Target, the THUMP domain of ribosomal RNA large subunit methyltransferase K/L from Pseudomonas savastanoi pv. phaseolicola: TAYRLCLWSRLANRVLLVLKRFPMKDAEDLYHGVLDVEWQDHLESDGTIAVEFSGHGSGIDNTHFGALKVKDAIVDKLRTPDGERPSVDKINPDLRVHLRLDRGEAILSLDL

Starting antibody Fv: VH: QVQLVQSGAEVKKPGSSVKVSCKASGYTFTNYYINWVRQAPGQGLEWMGRVRPIIGRTDYAEKFKKRVTITADKSTSTAYMELSSLRSEDTAVYYCARSLTARGRLDYWGQGTLVTVSS VL: EIVLTQSPDFQSVTPKEKVTITCSANSAVNRMYWYQQKPDQSPKLWVHGTSYLASGVPSRFSGSGSGTDFTLTINSLEAEDAATYYCHHSSSSSSTFGGGTKVEIK

The site centred on an acidic stretch of the target, running from helix residues Q40, D41 and H42 into the loop L43 to G47. Around it lay the loop segments D82 to S87 and N92 to D94, and a hydrophobic patch at L17 and L112. Antibody residues carry H: or L: for the heavy or light chain and are numbered sequentially along each; target residues have no prefix. All structures and binding effects here were computed rather than measured, and may be mistaken.

The first mutant, H:R105N, sharply reduced predicted binding. In CDR-H3, the arginine had rested against E44 and formed a salt bridge with D46. The shorter, neutral asparagine only grazed E44, and a backbone hydrogen bond from L:G49 to D46 also disappeared. This suggested that the acidic loop called for reach and positive charge.

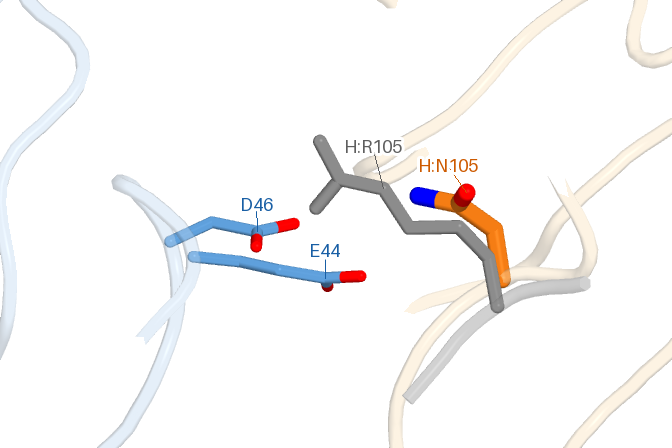
H:R105N near E44 and D46, with the old side chain in gray, the new one in orange and target residues in blue. Each close-up shows one of several predicted models, with close polar atoms joined by dashes; the discussion ignores those that don't recur across predictions.

L:R31W was also expected to hurt badly. This CDR-L1 arginine had linked two target loops, hydrogen bonding to the backbone of D46 and pairing with the carboxylate of D94. Tryptophan is rigid and uncharged, a poor substitute for that job, although the mutant's pose was too uncertain to show what happened instead.

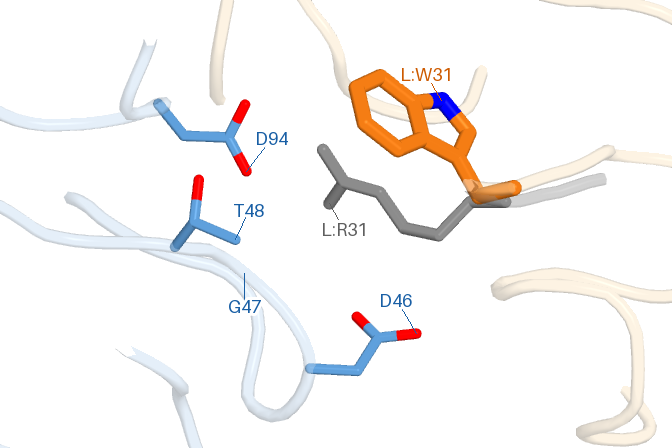
L:R31W with target residues D46, G47, T48 and D94.

With H:L100I, predicted binding improved. The CDR-H3 leucine had lain along D41, H42, L43 and E44. Isoleucine gave up D41, kept the others and added a backbone hydrogen bond to E44. Meanwhile H:Y32 packed against and hydrogen bonded to D41, and H:T101 reached L43. Branching closer to the backbone may have seated the loop better and left room for the tyrosine. This mutant became the current lead.

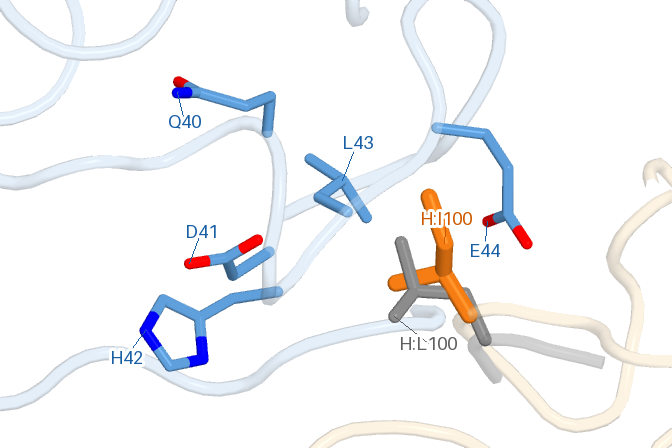
H:L100I beside the target stretch from Q40 to E44.

Next door, H:T101G caused a large drop in predicted binding. Threonine had touched L43, E44 and D94, and held E44 through both side-chain and backbone hydrogen bonds. Glycine made no stable contact. H:R105 and L:R31 formed salt bridges with E44, but lost their salt bridge and backbone hydrogen bond, respectively, to D46; the H:I100 bond to E44 went too. The threonine probably helped keep this whole network in register.

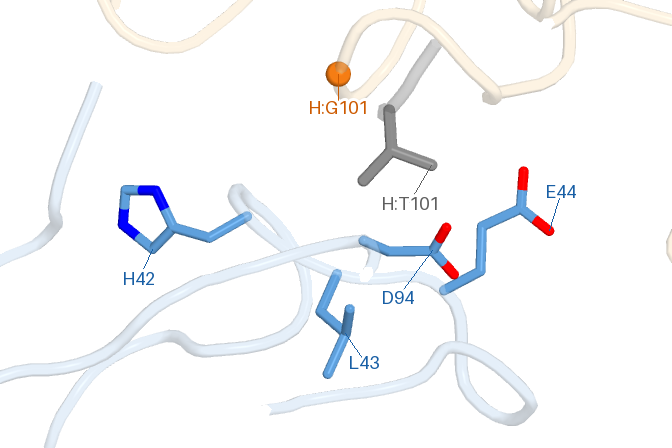
H:T101G with target residues H42, L43, E44 and D94.

H:R52K + H:I100L reduced predicted binding. In CDR-H2, H:R52 had only brushed L112, and lysine made no lasting contact. The restored leucine reclaimed D41 but lost the backbone bond to E44, while the contacts of H:Y32 with D41 and H:T101 with L43 vanished. That mirrored the earlier gain and made the leucine a plausible cause, though the lysine's share was not separated.

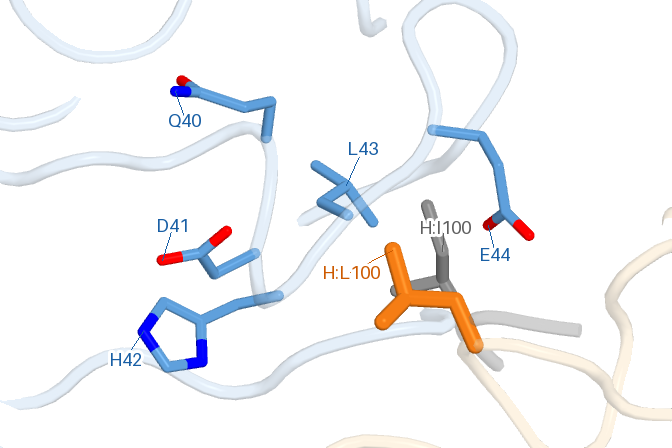
H:I100L beside the target stretch from Q40 to E44.

H:R105N, now made on the lead carrying H:I100, again left predicted binding greatly reduced. Asparagine hydrogen bonded to E44 through its side chain and backbone, but the D46 salt bridge was gone. So were the backbone bonds from H:I100 and H:T101 to E44, and the hydrogen bond from H:Y32 to D41. New neutral contacts apparently could not replace the arginine.

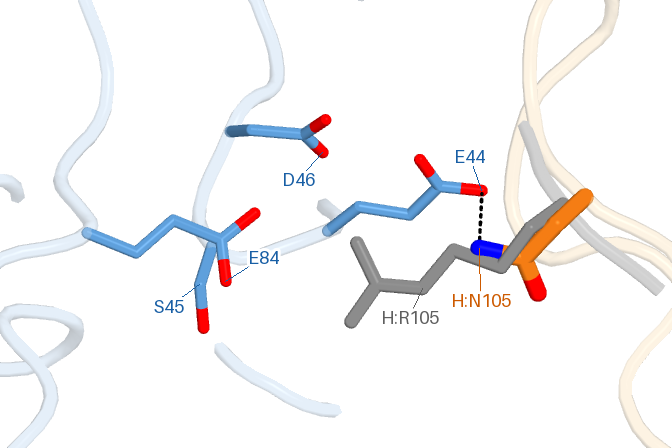
H:R105N with target residues E44, S45, D46 and E84.

The pair H:I55T + L:Y52I was expected to hurt severely. H:I55 in CDR-H2 had packed against L112, and L:Y52 in CDR-L2 had covered D82, G83 and E84. One mutation made a hydrophobic contact more polar and the other removed an aromatic face. No reliable pose emerged, so the contacts could not assign the loss to either.

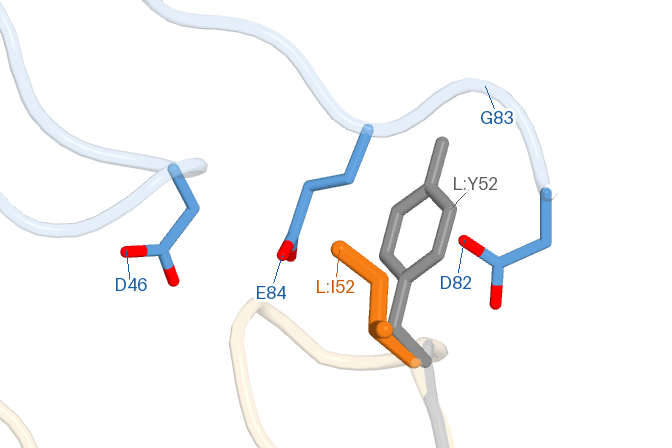
L:Y52I near D46, D82, G83 and E84, with the mutant laid onto the earlier design's pose.

After L:Y33N, predicted binding was essentially unchanged. The CDR-L1 tyrosine had been at the fringe of D46, and asparagine had no consistent partner. Elsewhere, H:R105 gained a salt bridge with E84, while L:R31 lost packing and a salt bridge at D46 and L:Y52 lost D82. These shifts may have offset one another, and the lead stayed as it was.

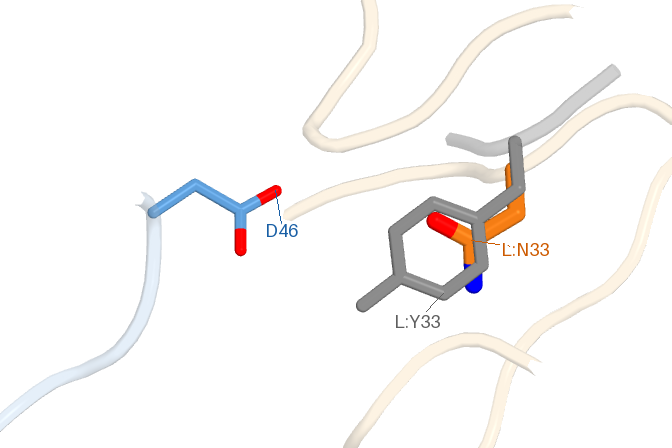
L:Y33N near target residue D46.

H:I54W lowered predicted binding. The CDR-H2 isoleucine had packed against both L17 and L112; tryptophan kept L17 but exchanged L112 for C6. The larger ring may have fitted this patch less well, despite offering more hydrophobic surface.

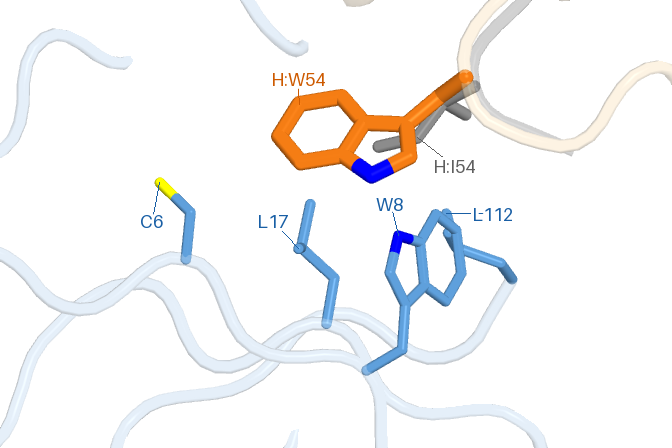
H:I54W with target residues C6, W8, L17 and L112.

The combination H:R52K + L:T50R was expected to help and became the current lead. Lysine skimmed L112 much as arginine had, and neither threonine nor arginine at L:50, in CDR-L2, held a steady contact. The contacts therefore did not explain the gain. Extra positive charge near an acidic surface was one possibility, but neither mutation was tested alone.

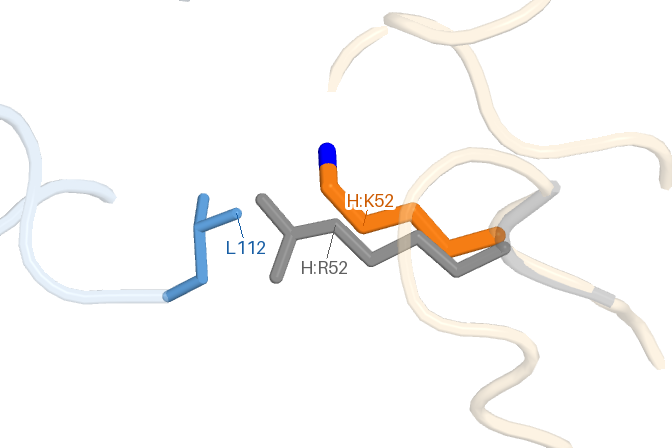
H:R52K near target residue L112.

H:P53S made no appreciable difference to predicted binding and was not kept. Neither proline nor serine at this CDR-H2 position engaged the target, and the loop seemed to tolerate losing the proline's rigidity.

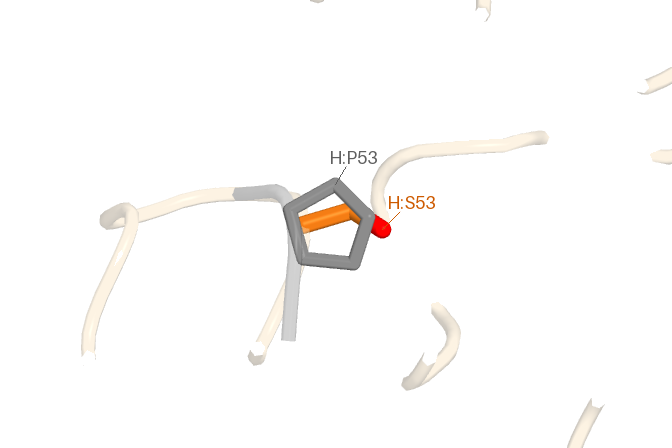
H:P53S, with no target residue close enough to be drawn.

Predicted binding likewise held level with H:L106F, which was not carried forward. Although it followed H:R105 in CDR-H3, this position made no sustained target contact as leucine or phenylalanine, so the ring presumably had nothing to add.

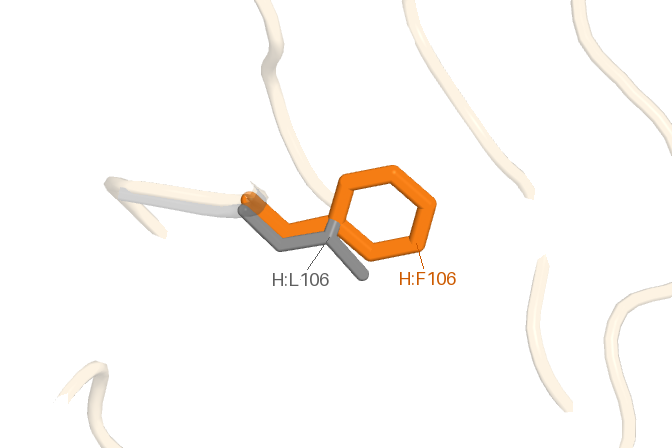
H:L106F, with no target residue near enough to be shown.

L:Y52G left predicted binding about the same. The tyrosine's packing across D82, G83 and E84 shrank to a glancing contact with D82, so that packing appeared to contribute little in this lead. This cast some suspicion on H:I55T in the earlier pair, without settling the matter, since both the background and the replacement at L:52 differed. The lead retained its tyrosine.

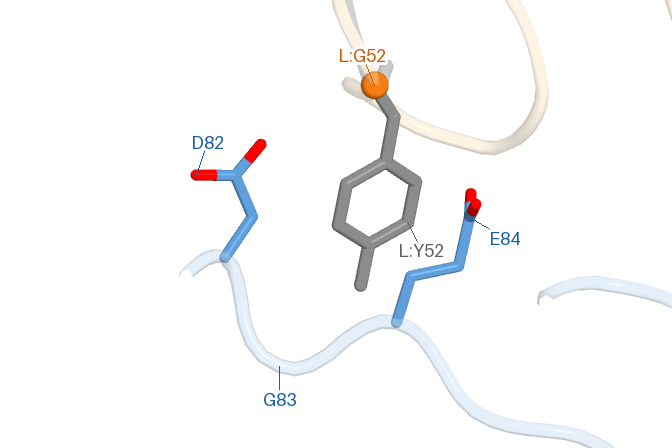
L:Y52G with target residues D82, G83 and E84.

For H:I54F + H:R105Y, predicted binding fell steeply. Phenylalanine reached L5 and L112 as well as L17, the isoleucine's partner in this lead. Tyrosine at H:105 lay against E44 and D46 but could not form the salt bridge. Loss of that charge fitted both H:R105N results, although the effect of the phenylalanine remained unknown.

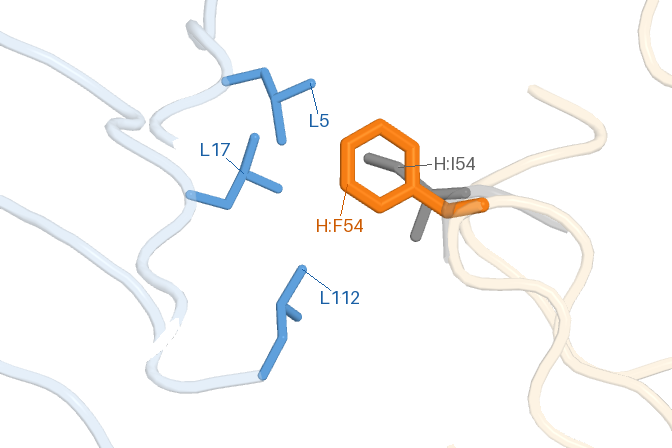
H:I54F with target residues L5, L17 and L112.

L:S51G improved predicted binding and was kept. Neither serine nor glycine at this CDR-L2 position held a contact with the target, but its neighbours gained some: L:R50 hydrogen bonded to the backbone of D46, and the framework residue L:H48 packed against E84. H:R105 also packed against D46, while H:R103 lost a hydrogen bond to the backbone of N92. Glycine's backbone freedom may have let CDR-L2 settle closer to the acidic loops.

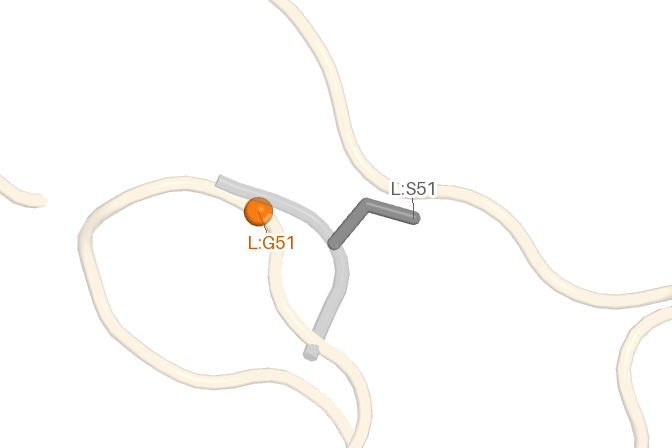
L:S51G, with no target residue close enough to be drawn.

The best design overall carried H:R52K + H:L100I + L:T50R + L:S51G. Its predicted binding was greatly improved over the start, and its interface was modelled with confidence.

Final design: VH: QVQLVQSGAEVKKPGSSVKVSCKASGYTFTNYYINWVRQAPGQGLEWMGRVKPIIGRTDYAEKFKKRVTITADKSTSTAYMELSSLRSEDTAVYYCARSITARGRLDYWGQGTLVTVSS VL: EIVLTQSPDFQSVTPKEKVTITCSANSAVNRMYWYQQKPDQSPKLWVHGRGYLASGVPSRFSGSGSGTDFTLTINSLEAEDAATYYCHHSSSSSSTFGGGTKVEIK

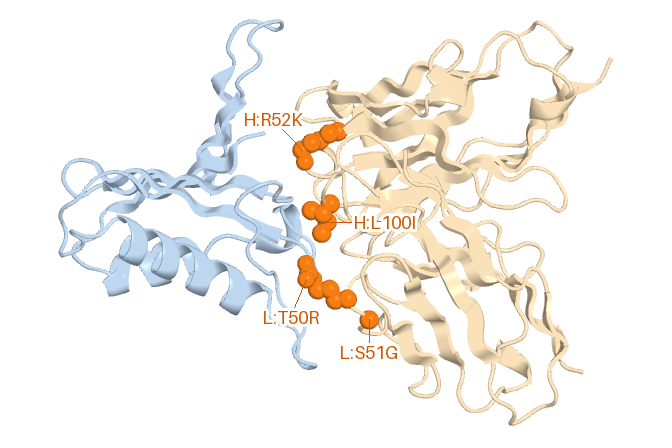
The final complex, with the target in pale blue, the binder in pale orange and side chains that differ from the start as orange spheres.

The predictions favored a binder that met this target's carboxylates with long, positively charged side chains. The clearest cases were H:R105, which ended up bridging D46 and E84, and L:R31, which spanned D46 and D94. H:R103 also paired with D94, though it was never varied, and L:R50 reached D46 and S87 in the final model, with a flexible glycine beside it at L:51. Along H42 to E44, the preference was for a beta-branched hydrophobe at H:100 and a small hydrogen-bonding threonine at H:101, with H:Y32 taking D41. The isoleucines at H:54 and H:55 covered L17 and L112, and no tested mutant gave a reason to replace them.

The changes expected to hurt, and so to be avoided, were removing the charge at H:105 or L:31, stripping the side chain from H:101 and enlarging H:54 to tryptophan. H:53, H:106, L:33 and L:52 each tolerated a substitution with no predicted gain, so they looked less important than the network around E44, D46 and D94.